The target is primosomal replication protein N from a gammaproteobacterium, a member of a family that helps bacteria restart stalled DNA replication.

Target sequence: MVVNPGNGGQPDNQLVLTGQLLKSAEVRTTPAGIPIARFVIAHQSRRSEAGQVRDVECRMSVVASGQALSAAVRQQPPGTWLKVTGFLSRAGYRAPDLRVALHALKIETVEIPVE

The binder is an antibody Fv, made of heavy chain (HC) and light chain (LC) variable domains.

Starting design: VH: EVQLQQSGPELVQPGASVKISCKTSGYNLKNFIMHWVKQSHGKSLEWIGGIKVHTDKTSYKQSFKDKATLTVDKSSSTAYMELNSLTSEDSAVYYCATLWFLYWGQGTLVTVSA VL: DILLTQSPAILSVSPGERVSFSCRASQSIDDKLHWFQQRINGSPRLLIEYADELESGIPSRFSGSGSGTDFTLTINSVESEDIADYYCQQRSWDRATFGSGTKLEIK

A model of the two together, with the target as the first chain:
Amino acid sequence: MVVNPGNGGQPDNQLVLTGQLLKSAEVRTTPAGIPIARFVIAHQSRRSEAGQVRDVECRMSVVASGQALSAAVRQQPPGTWLKVTGFLSRAGYRAPDLRVALHALKIETVEIPVE
Amino acid sequence: EVQLQQSGPELVQPGASVKISCKTSGYNLKNFIMHWVKQSHGKSLEWIGGIKVHTDKTSYKQSFKDKATLTVDKSSSTAYMELNSLTSEDSAVYYCATLWFLYWGQGTLVTVSA
Amino acid sequence: DILLTQSPAILSVSPGERVSFSCRASQSIDDKLHWFQQRINGSPRLLIEYADELESGIPSRFSGSGSGTDFTLTINSVESEDIADYYCQQRSWDRATFGSGTKLEIK
């Protein structure tokens, strides 16, 4: 186990991303009775990178495990802006590329100023 | 379930105007862009413009700037496109689309007959 | 404005054949190229985002590739339900451009 002094003895793995819910979350229950919501958020922002202002976009697959997190997204319609705080993990065994999913620890609905 | 329901077919005379509606349900209308797309019979898709629902800010393809006007009524969750000074070249199916073109209306046929 | 040129205009293939659709952008658009299917009397349907990311619910026989200016949509084994027009699209926050389209016919 790799120790990270600034993160409770674990290496850093944190992501905060705000985006729009594209489709209603798909919720499945594990054999142990734990609900897991899966959904995608669409992020768009403008960023300065190497002195250049760019439009930045991505789609991020999100996994929200447990009653509280899955319930927080289950009732949200597509188009809702969500701020998701969590960590990255590999999305699946078939993806030799660096495809990841954001595993949510916190989900907040937010209003994004259009300007 | 997200649905975009467009108004029915229009048969209009040259020089008239038409206003096409796109009523939305099953999603949060705030902070969306509603896009409009033209498709003449047997021809490709042509983007007309888009409107940011929250701010009413619009963007148009240059060729449609004087032809189309996009509006939205938030209280009824309905977007509109008005086409003015119609000619036979405006005869087409018109689509609304939203959420990065993931959801589309069924199309509205506009026929301009001489 | 970005121009998208699709070729050929018509593809005619037999069921079960592999088919590829070409889309060329007038300037580099990185991987920001999207593909749509439109069946007769239907609305366009999103197939692929960002050159190669298959939309959920789309059959795995569809795939996409390319970056920069040259992009390809591939159907590995064509089925009769794939008879449709296919469009590439480039878009940003407040603008979009569609390619000219390629019609797929089954012999």

The site spans strands and loops. The strands present Gln20, Ala42, Gln44, Asp55, Glu57 and Arg59, along with Gly79 and Thr80. The loops contribute Leu22, Lys23, Pro78 and a tail running from Ile112 to Glu115.

Antibody residues carry an HC or LC label, and unlabelled residues belong to the target. Numbering is sequential along each chain and follows no antibody convention. Each round mutates the template, the best design so far, and is judged against it. All structures and binding effects here are computed, and only experiments could confirm them.

## Round 1: LC D52T

LC D52T, in CDR-L2, leaves the modelled interaction essentially unchanged. Neither aspartate nor threonine makes steady contact with the target, so the charge removed has no direct partner there. Elsewhere, HC Lys52 gains a hydrogen bond to the Glu115 backbone, while HC Lys30 loses its salt bridge with Glu111. The starting design remains the template.

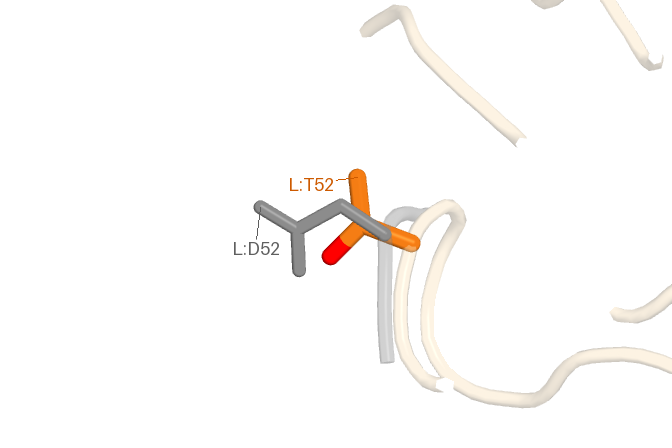
LC D52T has no target residue near enough to draw; close-ups show the old side chain in gray, the new in orange and target residues in blue. Each close-up shows one of several predicted models, with close polar atoms joined by dashes; the text goes by what most predictions agree on, which may be fewer bonds.

## Round 2: HC L99V

HC L99V, in CDR-H3, brings a large predicted loss. HC Leu99 rests against Pro78 and Gly79, whereas the valine design cannot be placed reliably on the target. Valine is shorter and branches next to the backbone, so it may fail to reach this surface, although the uncertain structure cannot confirm that. The leucine stays.

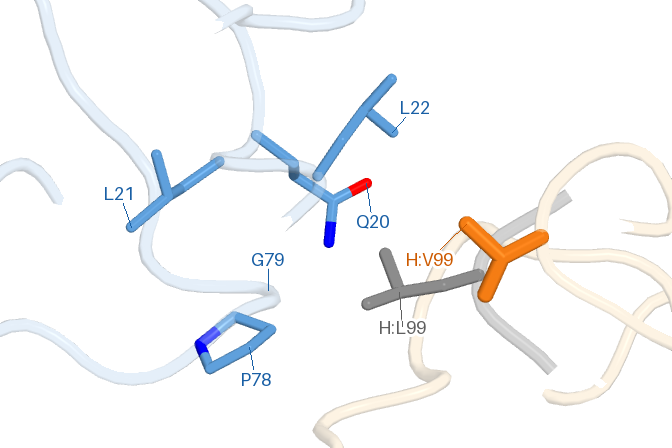
HC L99V beside the target's Gln20, Leu22, Pro78 and Gly79.

## Round 3: HC L99F, LC Y50F and LC E55G

With HC L99F and the CDR-L2 mutations LC Y50F and LC E55G, the modelled interaction gets much weaker, and no dependable binding geometry emerges. Phenylalanine puts a bulky ring where HC Leu99 meets Pro78 and Gly79. LC Tyr50 gives up the hydroxyl that hydrogen-bonds to Glu57 and Arg59, and LC Glu55 the carboxylate that pairs with Lys23. Any of these could be costly, and their effects cannot be separated. None is kept.

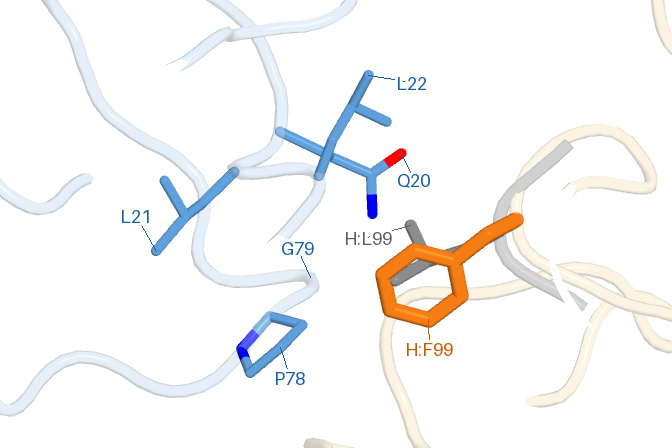
HC L99F with Gln20, Leu22, Pro78 and Gly79 of the target.

## Round 4: HC V53A, HC W100Y and LC W93M

Together, HC V53A, HC W100Y and LC W93M give a predicted gain. In CDR-H3, HC Trp100 lies against Ala42 and Arg59; the tyrosine instead covers Leu22, Ala42 and Gln44 and hydrogen-bonds to Gln20. A ring with a polar tip seems well suited to this mixture of nonpolar side chains and amides.

In CDR-L3, LC Met93 retains the tryptophan's contact with Gln44 and also reaches Asp55. HC position 53, in CDR-H2, has no lasting contact in either form. Neighbouring HC His54 now meets Ile112, while HC Asn28 loses its backbone hydrogen bond with Pro78 and its contact with Gly79. This round cannot divide the credit, and all three mutations enter the template.

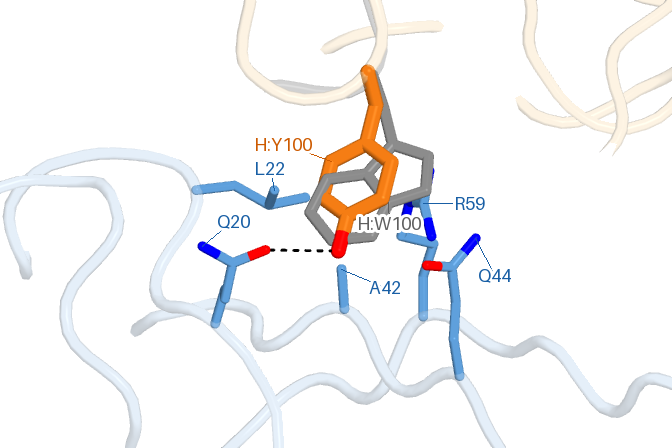
HC W100Y among the target's Gln20, Leu22, Ala42, Gln44 and Arg59.

## Round 5: HC L99N

HC L99N makes the modelled interaction weaker. In the current template, HC Leu99 nestles against Gln20, Leu22, Pro78 and Gly79. Asparagine trades all that packing for a hydrogen bond to Gln20, while HC Asn31 and HC Tyr100 lose their own bonds to that glutamine. HC Asn28 regains Pro78 and Gly79 and bonds to Thr80, but this apparently cannot replace a close nonpolar fit. The mutation is dropped.

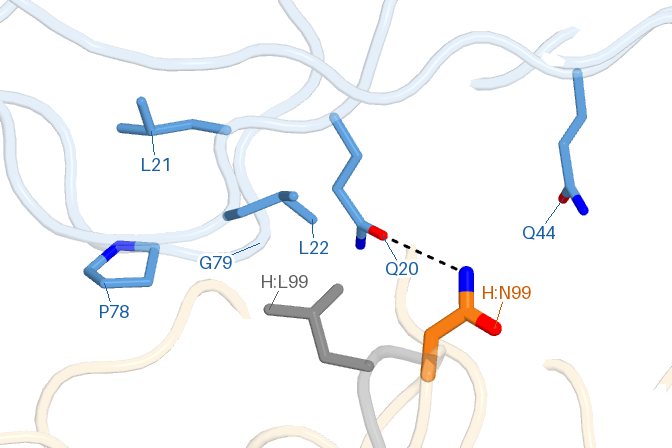
HC L99N near the target's Gln20, Leu22, Pro78 and Gly79.

## Round 6: HC L99E

A large predicted loss follows HC L99E. Glutamate likewise exchanges the leucine's packing for a hydrogen bond to Gln20, and HC Asn28 makes the same adjustments. HC Tyr100 loses its bond to Gln20, and HC Leu102 its contact with Lys23. Drawing a carboxylate out of water with no positive partner is expensive, which may explain why glutamate fares worse than asparagine. The template is unchanged.

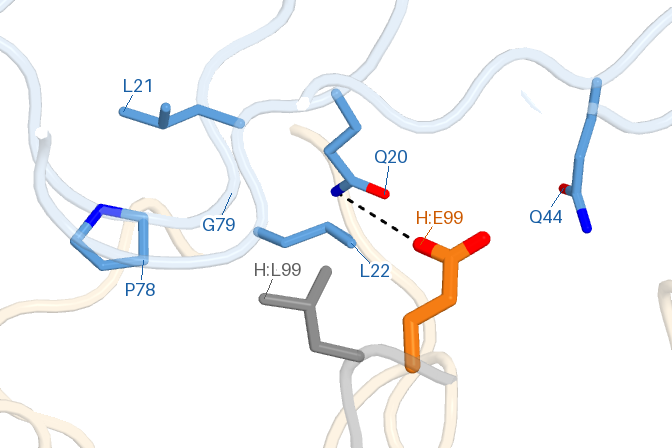
HC L99E facing Gln20, Leu22, Pro78 and Gly79 on the target.

## Round 7: HC Y100I

The modelled interaction gets weaker with HC Y100I. Isoleucine only grazes Ala42 and Arg59, giving up the tyrosine's hydrogen bond to Gln20 and its broad contact with Leu22, Ala42 and Gln44. Hydrophobicity alone seems insufficient without the ring's reach and its hydroxyl. Tyrosine is retained.

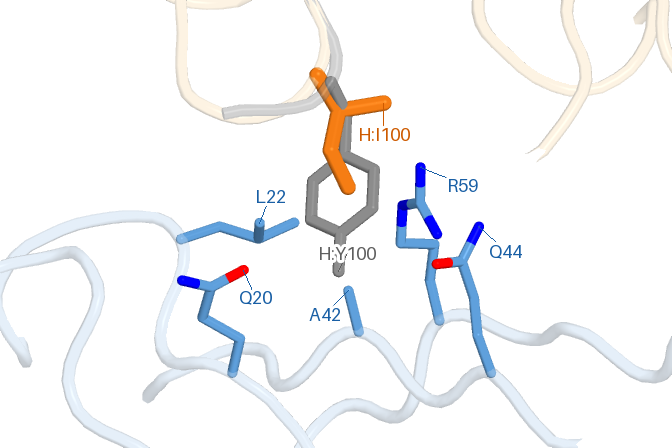
HC Y100I with the target's Gln20, Leu22, Ala42, Gln44 and Arg59.

## Round 8: HC Y100N

HC Y100N produces a large predicted loss. Asparagine can form hydrogen bonds, but it makes none to Gln20 and merely brushes the Leu22, Ala42 and Gln44 surface that tyrosine covers. It is probably too short for either job. The backbone bond between HC Asn28 and Pro78 returns without rescuing the design, and the template stands.

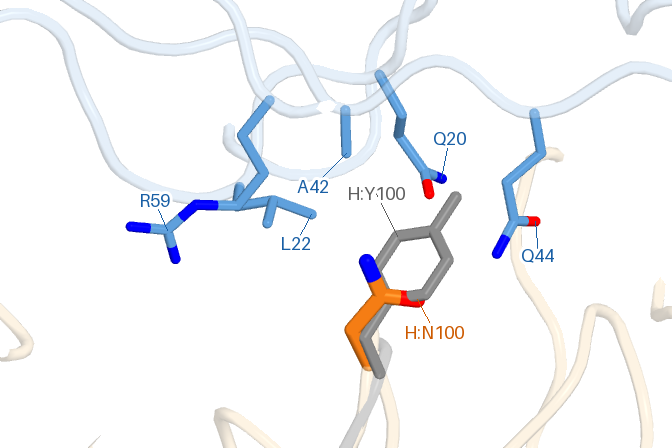
HC Y100N opposite Gln20, Leu22, Ala42 and Gln44 of the target.

## Round 9: HC N28G

HC N28G, in CDR-H1, makes the modelled interaction stronger. Neither the template's asparagine nor the glycine touches the target consistently, so contacts do not explain the gain. Glycine permits backbone angles that other residues disfavor and might ease the loop's fit, but this is conjecture. The mutation joins the template.

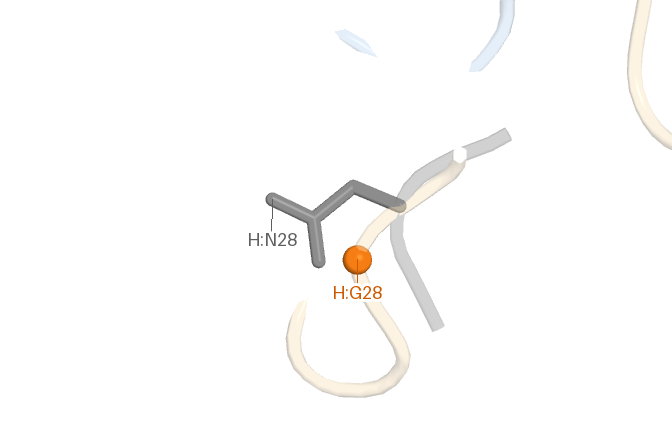
HC N28G, with no target residue within drawing distance.

## Round 10: HC L102I, HC Y103A and LC S56I

Combining HC L102I and HC Y103A in CDR-H3 with LC S56I in CDR-L2 results in a predicted loss. HC Ile102 keeps the leucine's contact with Leu22 but not with Lys23. HC Ala103 loses both the tyrosine's hydrogen bond to the Leu22 backbone and its packing against Pro78. LC Ser56 hydrogen-bonds to Lys23 through side chain and backbone, whereas isoleucine scarcely reaches it.

The salt bridge from LC Glu55 to Lys23 also disappears, and HC Leu99 slips off Pro78 and Gly79. The grip on both target loops appears to loosen, though no single mutation can be blamed. All three are discarded.

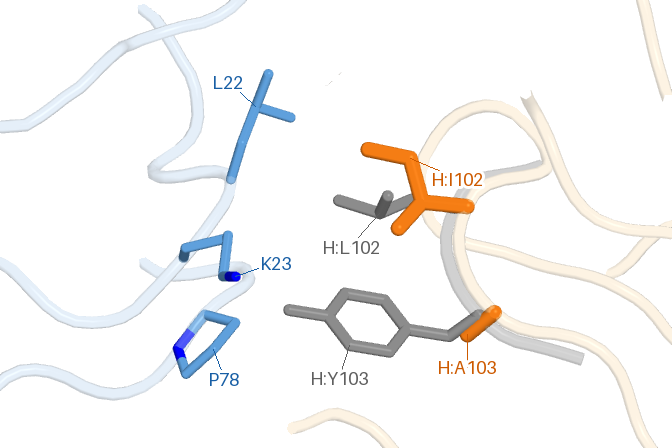
HC L102I and HC Y103A beside the target's Leu22, Lys23 and Pro78.

## Round 11: HC I33T

HC I33T, in CDR-H1, makes no appreciable difference to predicted binding. Neither residue holds a steady target contact in this comparison, which may be why a smaller, more polar side chain is tolerated. The template keeps isoleucine.

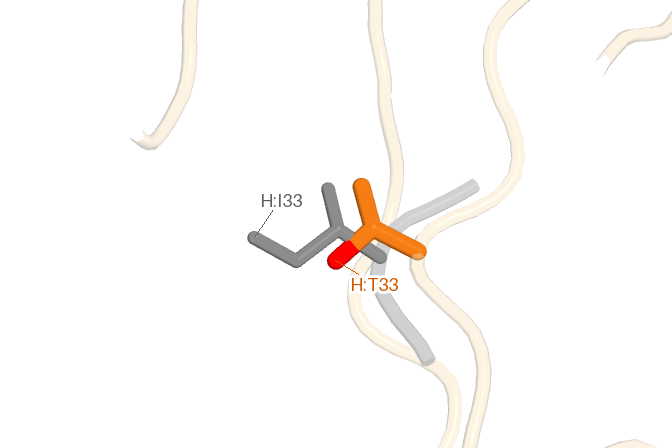
HC I33T, without any target residue close enough to show.

## Round 12: HC L99M

With HC L99M, the modelled interaction gets much weaker. Methionine still lies against Leu22, Pro78 and Gly79, losing only the leucine's contact with Gln20, which hardly accounts for so large an effect. Taken with the valine, asparagine and glutamate results, this suggests that the site needs leucine's particular branched shape as well as its nonpolar character. HC Leu99 remains.

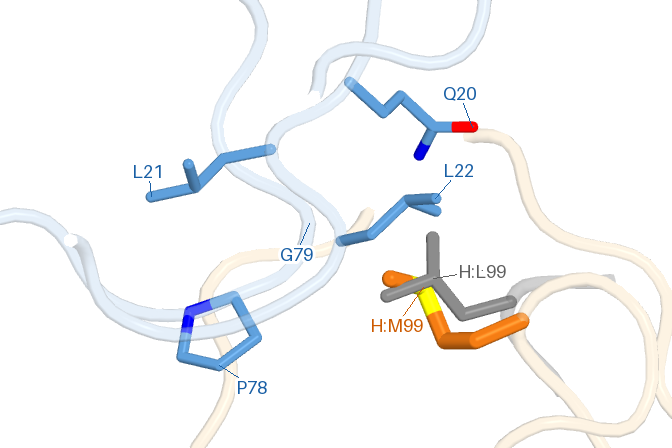
HC L99M against the target's Gln20, Leu22, Pro78 and Gly79.

## Round 13: HC Y27F

Predicted binding holds level after HC Y27F, in CDR-H1. Both rings rest on Pro78, a common pairing of aromatic and proline side chains, so the hydroxyl seems dispensable in this template. With nothing gained, tyrosine stays.

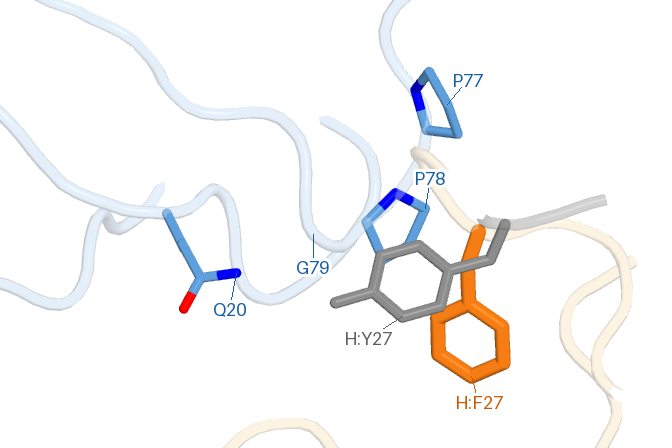
HC Y27F next to Gln20, Pro77, Pro78 and Gly79 of the target.

## Round 14: HC Y100W

HC Y100W, which restores the starting residue, gives a predicted loss. Tryptophan touches Ala42, Gln44 and Arg59 but lacks the tyrosine's contact with Leu22 and hydrogen bond to Gln20. HC His54 also loses Ile112. This reversal isolates one mutation from round 4 and supports tyrosine's contribution there: ring shape and hydroxyl placement seem to matter more than size. Tyrosine is kept.

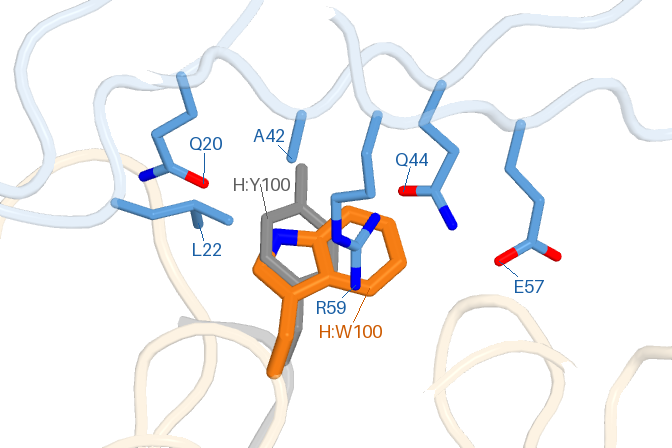
HC Y100W amid the target's Gln20, Leu22, Ala42, Gln44, Glu57 and Arg59.

## Round 15: HC L29G

A predicted gain comes with HC L29G, in CDR-H1. Neither leucine nor glycine contacts the target steadily, but the surroundings shift. HC Tyr27 hydrogen-bonds to Gln20, HC Gly28 forms a backbone-to-backbone bond with Pro78, and HC Tyr100 adds a bond to Gln44. Meanwhile HC Asn31 leaves Trp81 and HC His54 leaves Ile112. Adjacent glycines plausibly let the loop settle into a better fit. This design becomes the template.

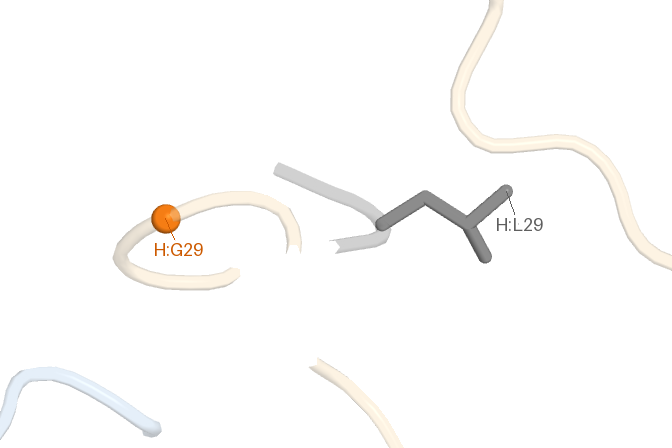
HC L29G, with the old binder overlaid on the new pose and no target residue near enough to draw.

## Round 16: LC I29V

LC I29V, in CDR-L1, leaves the modelled interaction about where it was. Neither side chain engages the target. Elsewhere, HC Asn31 bonds to the Ile112 backbone, HC Lys52 meets Val114 and LC Lys32 meets Glu57, while HC Tyr100 loses its bond to Gln44. These shifts bring no net benefit, and the mutation is not adopted.

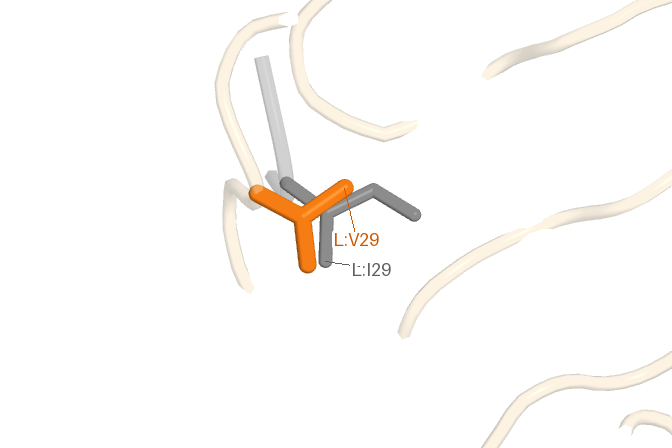
LC I29V, with no target residue in drawing range.

## The resulting design

The best design is the template from round 15, carrying HC N28G, HC L29G, HC V53A, HC W100Y and LC W93M. Its modelled interaction is much stronger than that of the starting design, and its interface is predicted with confidence.

Final design: VH: EVQLQQSGPELVQPGASVKISCKTSGYGGKNFIMHWVKQSHGKSLEWIGGIKAHTDKTSYKQSFKDKATLTVDKSSSTAYMELNSLTSEDSAVYYCATLYFLYWGQGTLVTVSA VL: DILLTQSPAILSVSPGERVSFSCRASQSIDDKLHWFQQRINGSPRLLIEYADELESGIPSRFSGSGSGTDFTLTINSVESEDIADYYCQQRSMDRATFGSGTKLEIK

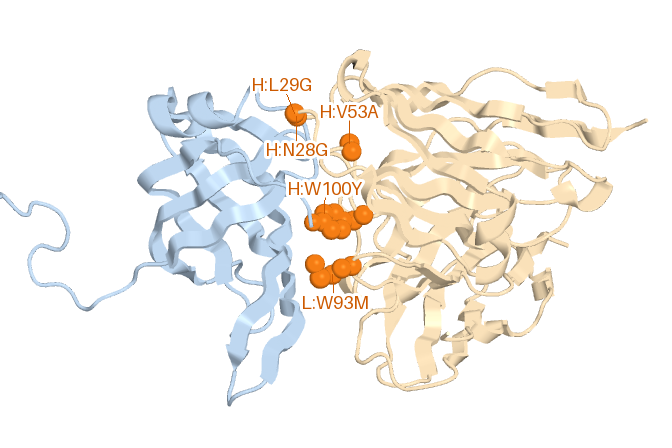
The whole final complex, with the target in pale blue, the binder in pale orange and side chains that differ from the start as orange spheres.

## What the target wants

The predictions favor a closely fitted CDR-H3: leucine at HC 99 against Gln20, Leu22, Pro78 and Gly79, and tyrosine at HC 100, covering Leu22 and Ala42 while hydrogen-bonding to Gln20 and Gln44. In CDR-H1 they favor glycines at HC 28 and 29, probably for backbone freedom, and accept either aromatic tried at HC 27, although that test precedes the tyrosine's bond to Gln20.

Around this core, the model supports keeping HC Leu102 and HC Tyr103 along the Leu22 loop, LC Ser56 as a polar partner for Lys23, and LC Tyr50 bonded to Glu57 and Arg59, though these are tested only in groups. Salt bridges from LC Lys32 to Glu57 and LC Glu49 to Arg59 complete the modelled interface but are untested.

The predictions disfavor polar, charged or differently shaped side chains at HC 99, shorter or bulkier replacements for HC Tyr100, and stripping away the partners of Leu22 and Lys23 together.